The starting design is an 89-residue helical minibinder aimed at a DUF6074 family protein from Agrobacterium. Every structure and binding effect described here is computed, and none has been measured.

Target sequence: MNSPPSECEIIVFPPSRQIGKARRLAELMIPLQIKEERKRAASYYSRQRDRFDIQMIAAGYSLERRKAELGLFEETLAIEMGRFVVKLAKQKKAEKAKQDERERVQE

Starting binder: DEEEEKKKLFKKVMNVIIDFIEKNPEFSDSKLDELVEKLYKILKGYSKEIAEKVLKSLMRYVSKGKLGGYNFYLLLVLAEVLFKVLNDV

Predicted complex (target, then binder):
Amino acid sequence: MNSPPSECEIIVFPPSRQIGKARRLAELMIPLQIKEERKRAASYYSRQRDRFDIQMIAAGYSLERRKAELGLFEETLAIEMGRFVVKLAKQKKAEKAKQDERERVQE
Amino acid sequence: DEEEEKKKLFKKVMNVIIDFIEKNPEFSDSKLDELVEKLYKILKGYSKEIAEKVLKSLMRYVSKGKLGGYNFYLLLVLAEVLFKVLNDV
């Protein structure tokens, strides 16, 4: 890391504000996890976290600030993961209910 | 009432997770699968509404690193349990 300006104002887009990125990441990870590809799901997260950390280092963020930003991103990610799991579970339940009703009628 | 039941469930699940971490300092997929099944057995004994709320709270708690060291795999485990509970009869 170069000696960054002590009062760097170049903050492109902090991870804590990237709710859409958290949503996209959750949408990638949850289906993989349901298919028991847990390591692959974790890999998507790890690569995104590494990219954020690289960007924040280049922008002159201190270690403490980087940890805070990543922590807030992870909280948002957890919310989005829970939301997407509920969405998928409701979709699967509705699909099963329709299939069961179709089978019952065919008797 | 419902709030007290959620607090008791949260604490019960947290104790299971803490015990798991103490006994399994190095995670493996097989051990994480065991944790999923253990948590699922506990949570399927509650209404889906209560289980959903408690699991979401646990996911947020884990994401804040309050377990003495963040483990992203615990977040994945909780999400997996949530899916199983909501999709099961």

The binder lays its fourth helix along a mostly helical stretch of the target. From that helix, F72, L75, L76, L82, F83 and L86 meet a largely nonpolar surface that includes the target's M29, I34, M81, V85 and A89. Binder helix 3 sits alongside, touching the target between E75 and V86, while the binder's D29, D33 and E80 form salt bridges with target R38.

Each variant makes one edit to the parent, meaning the best design so far, and is compared with it. Edits always name binder residues.

## N87Y, at the end of helix 4

Problem: Relative to the starting design, would N87Y be expected to raise or lower binding?

Solution: Raise it, most likely. The asparagine rests against target A89, whereas the tyrosine lies against target K92 and K93. Lysine has a long hydrocarbon stem beneath its charged tip, and a flat ring can cover that stem well. This probably outweighs the loss of a contact between binder E52 and target V86. N87Y is carried forward.

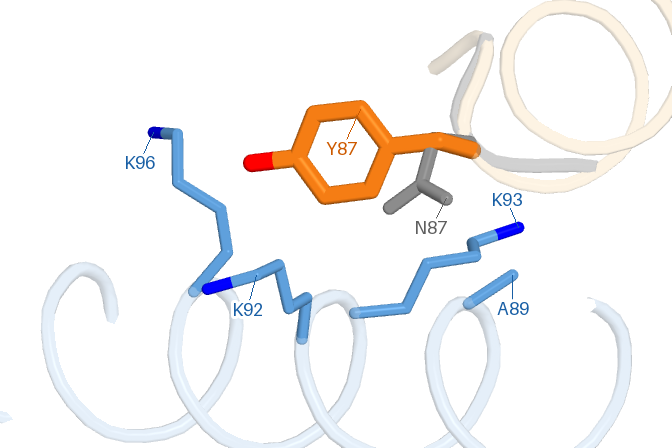
N87Y beside target A89, K92, K93 and K96, with the old side chain in gray, the new one in orange and target residues in blue. Throughout, dashed lines are the polar contacts of just the one model drawn; the text goes by what most predictions agree on, which may be fewer bonds.

## L32K, in helix 2

Problem: Is L32K expected to be affinity-enhancing or affinity-reducing?

Solution: Expected to be strongly reducing. The leucine leans on target R38, and with lysine there the binder can no longer be placed reliably. Putting a positive charge beside an arginine is a plausible cause, though there are no trustworthy new contacts to check. The parent keeps L32.

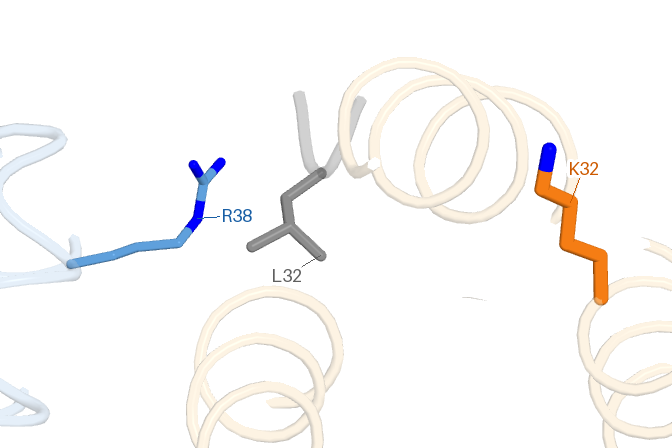
L32K near target R38, with the variant overlaid on the earlier design's pose.

## L82F, in helix 4

Problem: Judge the L82F variant: does predicted binding drop?

Solution: No, it climbs. Leucine reaches target V85, while phenylalanine spreads across target G82, V85 and V86. Glycine has no side chain, so it likely leaves a hollow that the ring can fill. Elsewhere, binder L86 gains a backbone hydrogen bond with target K93, and binder L76 loses one with target Q33. L82F joins N87Y in the parent.

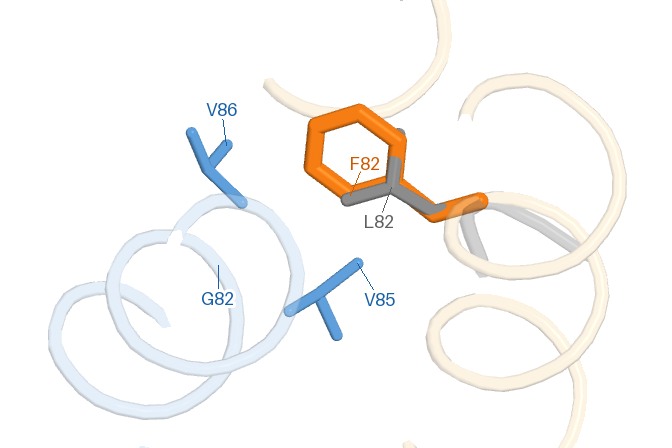
L82F with target G82, V85 and V86.

## F83Y, in helix 4

Problem: Could F83Y cost the binder some of its grip on the target?

Solution: Yes, the modelled grip loosens. Both rings touch target I34, L88, A89 and K92, and binder L76 even recovers its backbone hydrogen bond with target Q33, so the contacts do not explain the decline. Tyrosine's hydroxyl may simply be unwelcome in these mostly oily surroundings. F83 stays.

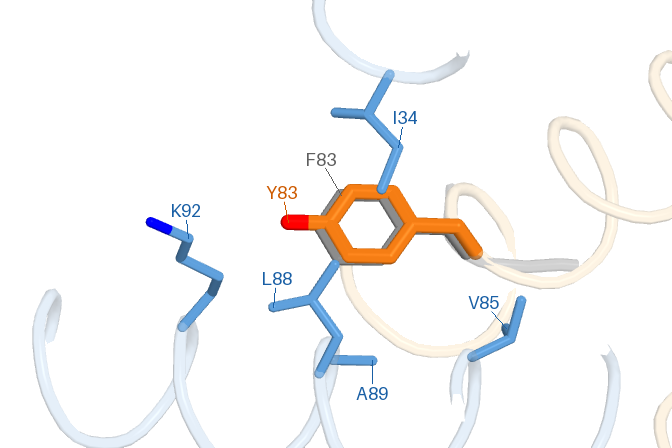
F83Y among target I34, V85, L88, A89 and K92.

## L76F, in helix 4

Problem: Going by the prediction, can I order L76F without worrying about losing binding?

Solution: No, binding is expected to drop. Leucine sits against target M29, Q33 and A41. Phenylalanine keeps these, adds target R38, A42 and M81, and makes a backbone hydrogen bond with Q33, but binder D29 loses its backbone hydrogen bond with R38. The ring may be crowding the site, since touching more residues need not mean fitting better. The edit is dropped.

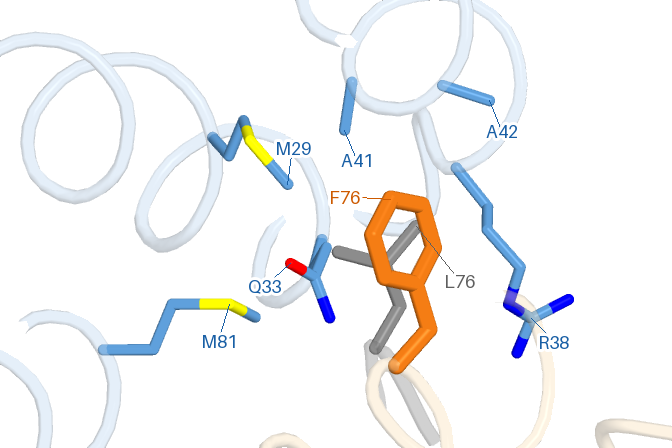
L76F with target M29, Q33, R38, A41, A42 and M81.

## S63K, in helix 3

Problem: Is predicted binding worse or better with S63K?

Solution: Much worse. Serine nestles against target E74 and E75, which might seem to invite a positive charge. Yet the lysine ends up by target A78 and I79, the binder settles in a different position, and binder D29 loses its salt bridge and backbone hydrogen bond with target R38. There is probably too little room for a long side chain. The parent is unchanged.

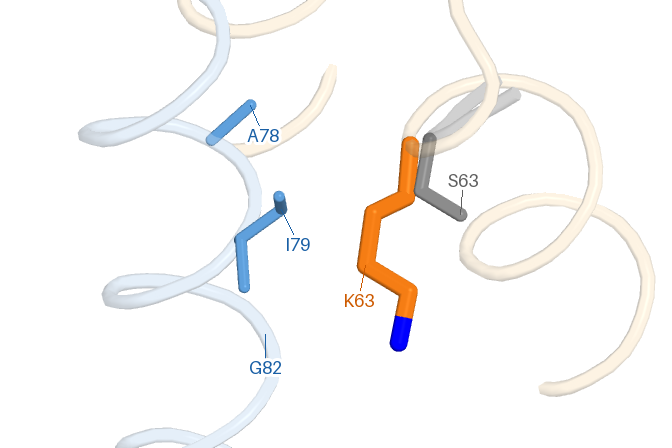
S63K near target A78, I79 and G82, with the old binder superimposed on the new pose.

## Y87K, at the end of helix 4

Problem: Relative to the parent, would Y87K be expected to raise or lower binding?

Solution: Lower it, most likely by a lot. Tyrosine covers target K92 and K93, but lysine finds no lasting partner. Backbone hydrogen bonds from binder L86 to target K93 and from binder D29 to target R38 also disappear. The likely cause is trading a ring for a charge that the neighbouring lysines repel. Y87 remains.

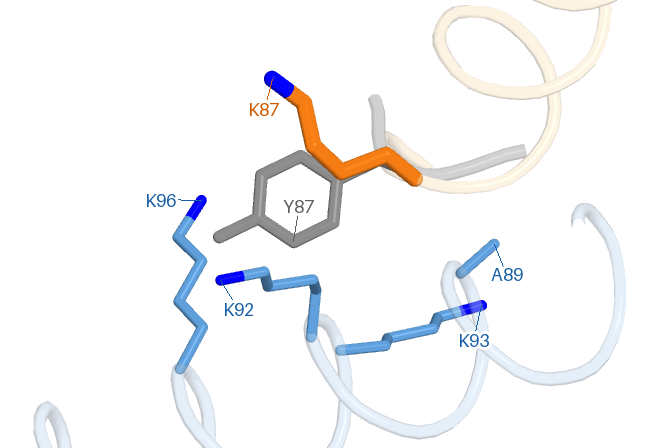
Y87K beside target A89, K92, K93 and K96.

## L86S, in helix 4

Problem: Should we expect L86S to enhance affinity or reduce it?

Solution: The prediction is a sharp reduction. Leucine presses against target V86 and A89 and has a backbone hydrogen bond with target K93. The serine variant yields no dependable arrangement of the two proteins. A small polar side chain presumably leaves that nonpolar patch uncovered, so the parent holds on to L86.

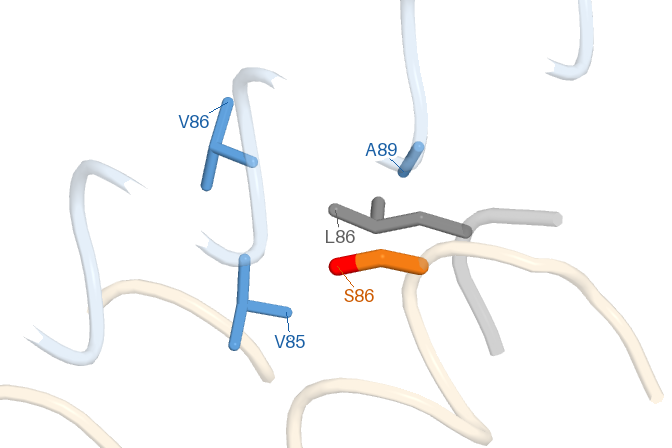
L86S with target V85, V86 and A89.

## E80M, in helix 4

Problem: Judge the E80M variant: does modelled binding fall?

Solution: Yes, steeply. Glutamate both touches target Q33 and hydrogen-bonds to it, while methionine keeps only the touch. Binder D29 also loses its backbone hydrogen bond with target R38, and binder L76 parts from target A41. This spot appears to need a polar partner, which a greasy chain of similar length cannot supply. E80 is retained.

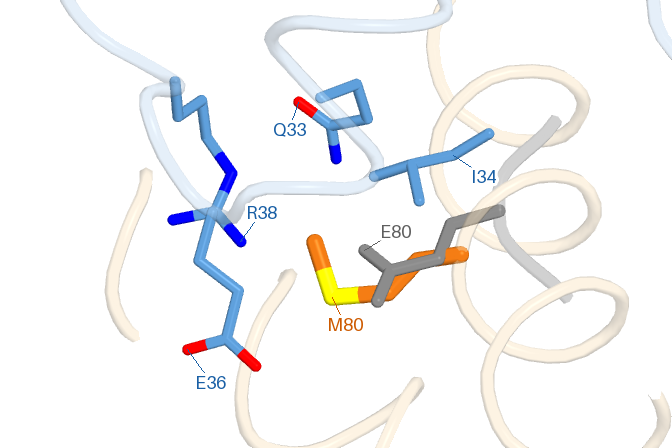
E80M near target Q33, I34, E36 and R38.

## S63A, in helix 3

Problem: Could S63A weaken the binder's hold?

Solution: Yes, the predicted hold weakens. Alanine touches target E74 and E75 just as serine does, so the contacts offer no clear reason. The hydroxyl may suit these acidic neighbours better than a bare methyl group. Taken with S63K, this suggests a position that prefers something both small and polar, and serine stays.

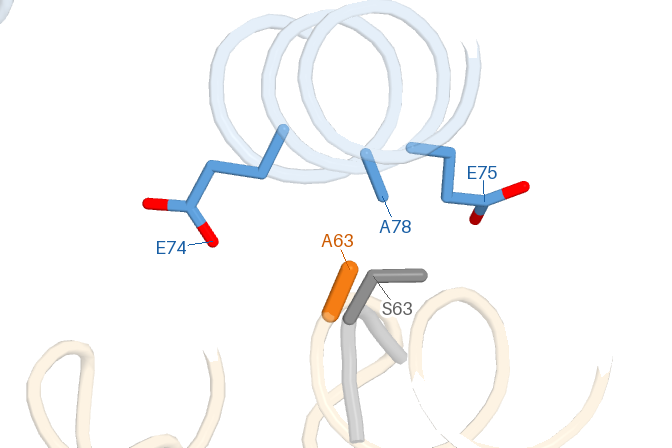
S63A with target E74, E75 and A78.

## L76K, in helix 4

Problem: On the computed evidence, can I order L76K without risking binding?

Solution: No, a large drop is predicted. Of leucine's neighbours, target M29, Q33 and A41, lysine keeps only Q33. The binder moves on the target, and binder D29 loses its salt bridge with target R38. A charge is probably costly in this largely nonpolar site, especially with that arginine nearby. The variant is set aside.

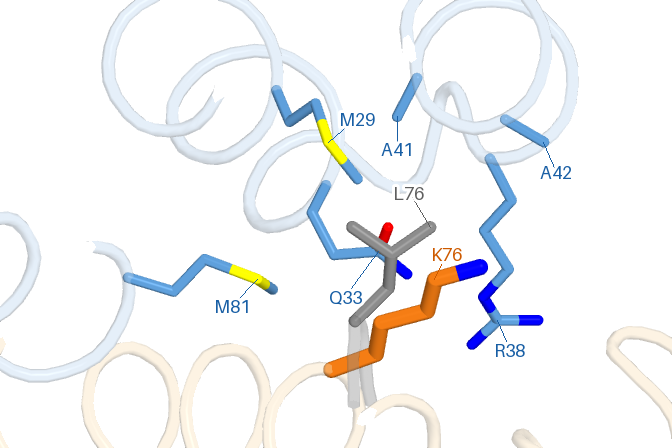
L76K among target M29, Q33, R38, A41, A42 and M81.

## E52Y, in helix 3

Problem: Is modelled binding worse or better with E52Y?

Solution: Far worse. The glutamate only grazes target V86, yet the tyrosine variant has no credible docked position. So light a contact does not account for the size of the effect. The ring might obstruct the fit, or the acid might help support the binder's own helix. E52 stays.

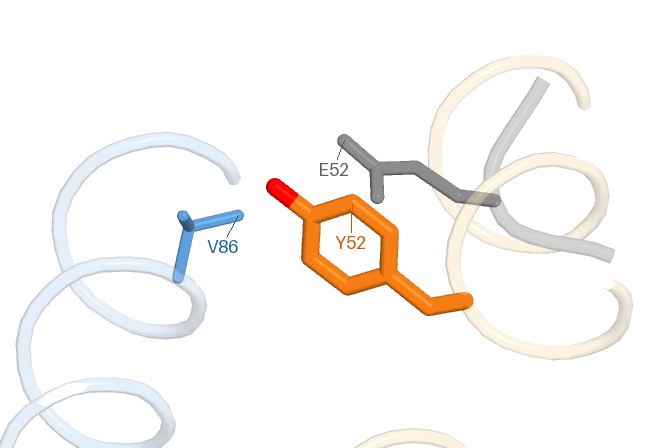
E52Y beside target V86.

## Y73K, in helix 4

Problem: Compared with the parent, would Y73K be expected to raise or lower binding?

Solution: Raise it, most likely. Tyrosine lies against target R38 and A42, while lysine makes no persistent contact, and binder D29 loses its salt bridge and backbone hydrogen bond with R38. However, binder L76 now also reaches target A42 and M81. Removing the ring may let that leucine seat more fully, though the contacts explain the gain only in part. Y73K enters the parent alongside L82F and N87Y.

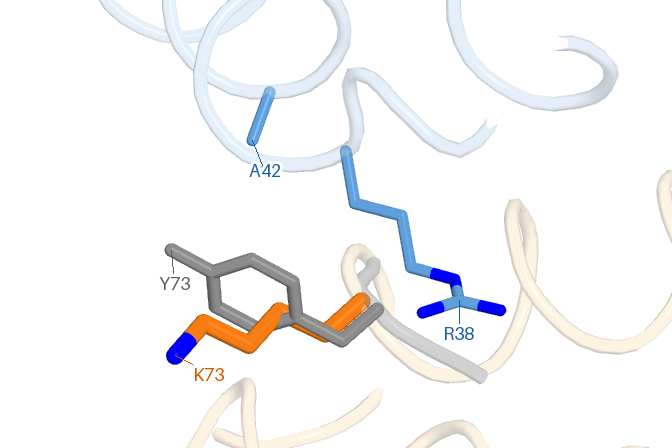
Y73K with target R38 and A42.

## R60V, in helix 3

Problem: Is R60V predicted to enhance or reduce affinity?

Solution: Expected to do neither. Arginine brushes target I79, and valine brushes target A78 and I79, while binder S63 loses contact with target E75. That such different side chains fare alike suggests this position contributes little. With no clear gain, the parent keeps R60.

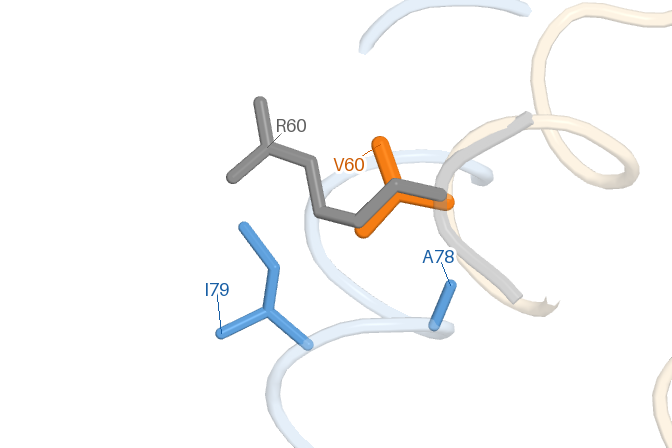
R60V near target A78 and I79.

## K66R, in the loop after helix 3

Problem: Judge the K66R variant: does computed binding drop?

Solution: No, it holds about steady. Neither lysine nor arginine stays in touch with the target from this loop. The edit also preserves the positive charge, so the target probably sees little difference. It is not carried forward.

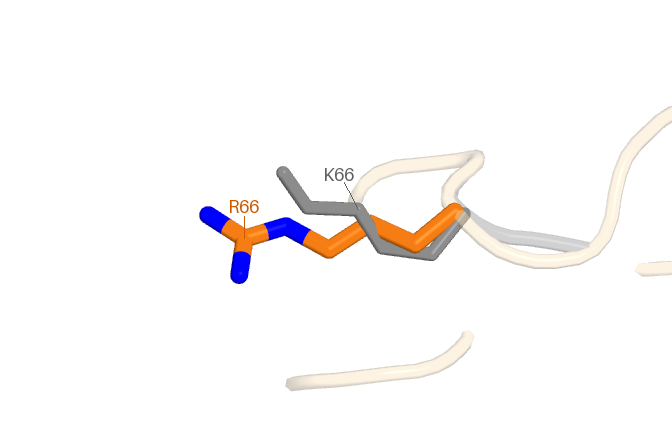
K66R, with no target residue close enough to be drawn.

## A79W, in helix 4

Problem: Could A79W cost the binder some grip?

Solution: Yes, the predicted grip loosens severely. Alanine makes light contact with target I30, M81 and V85, and with tryptophan no convincing complex emerges. Position 79 sits in the middle of the binding face, where the gap probably fits a methyl group but not a double ring. A light contact does not guarantee spare room, and A79 stays.

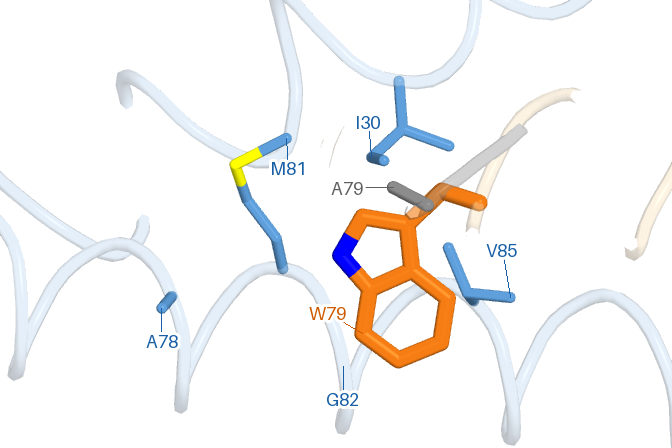
A79W among target I30, A78, M81, G82 and V85.

## V89Q, at the binder's C-terminus

Problem: If I trust the prediction, can I order V89Q without losing binding?

Solution: Yes, binding is expected to stay about level. Valine has a backbone hydrogen bond with target K93, whereas glutamine only skims that lysine. Chain ends tend to be mobile, which may be why the bond counts for little. The parent keeps V89.

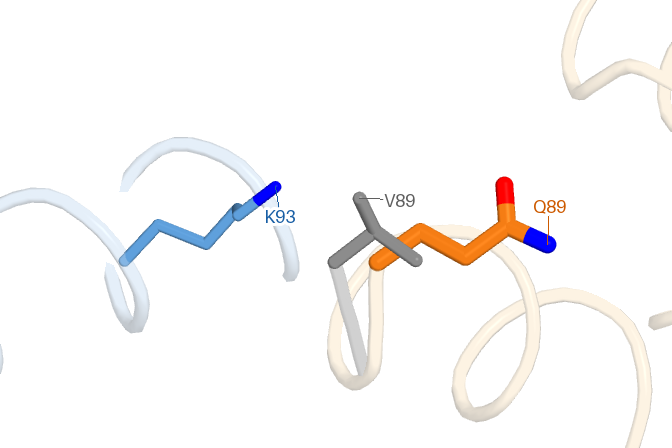
V89Q beside target K93.

## L76S, in helix 4

Problem: Is predicted binding worse or better with L76S?

Solution: Worse. In the current parent, leucine touches target M29, Q33, A41, A42 and M81, but serine reaches only Q33. With phenylalanine apparently too bulky, lysine charged and serine too small, the site seems to favor a medium-sized nonpolar side chain. L76 remains.

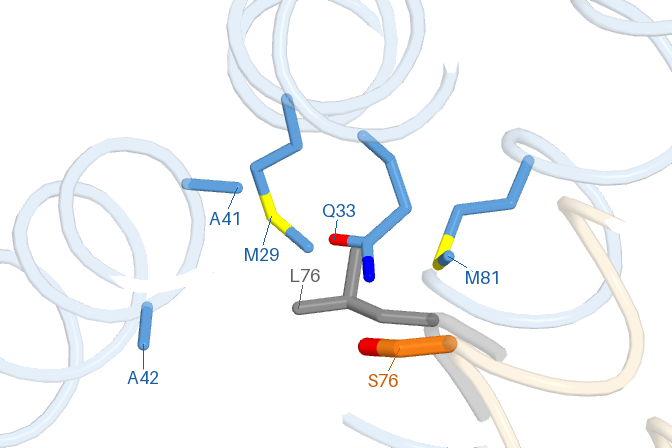
L76S with target M29, Q33, A41, A42 and M81.

## F82Y, in helix 4

Problem: Relative to the parent, would F82Y be expected to raise or lower binding?

Solution: Lower it, and most likely by a wide margin. Phenylalanine covers target G82, V85 and V86, but tyrosine leaves that patch for target A89. The whole binder repositions, and binder L32 comes away from target R38. The hollow that favors phenylalanine over leucine probably has neither room nor a partner for a hydroxyl. F82 stays.

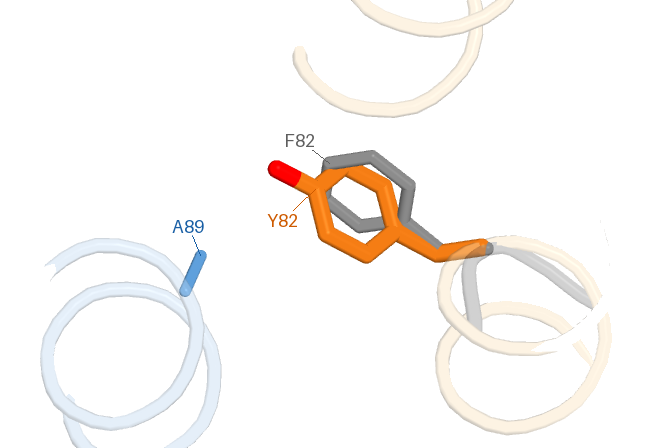
F82Y near target A89, with the old binder superimposed on the new pose.

## What this target wants

The best design overall carries Y73K, L82F and N87Y. It is predicted to bind far better than the starting design, and its interface is modelled with confidence.

Final binder: DEEEEKKKLFKKVMNVIIDFIEKNPEFSDSKLDELVEKLYKILKGYSKEIAEKVLKSLMRYVSKGKLGGYNFKLLLVLAEVFFKVLYDV

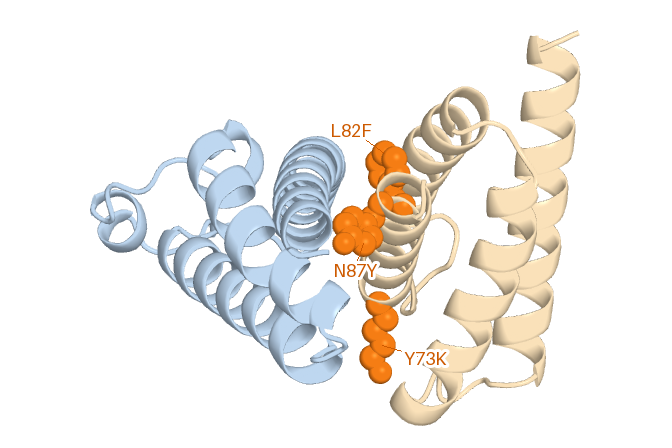
The whole final complex, with the target in pale blue, the binder in pale orange and the side chains that differ from the start as orange spheres.

The predictions favor a closely fitted nonpolar face on binder helix 4. They prefer leucine at 76 against target M29, A41, A42 and M81, a small alanine at 79, phenylalanine at 82 over target G82, V85 and V86, phenylalanine at 83 by target I34 and L88, and leucine at 86 against target V86 and A89. Tyrosine at 87 extends this face along target K92 and K93. Binder F72 and L75 also belong to it, though neither was varied.

Around that face, the predictions favor glutamate at 80 for target Q33 and R38, leucine at 32 against R38, and serine at 63 near target E75. Position 73 does better with lysine than tyrosine, even without a lasting contact, while 60, 66 and 89 tolerate the edits tried.

The changes to avoid, by these predictions, are lysine at 32, 63, 76 or 87, bulky rings at 52, 76 or 79, and a hydroxyl on the ring at 82 or 83. Shrinking the leucines at 76 or 86 to serine, or removing the polar group at 63 or 80, is also expected to weaken binding.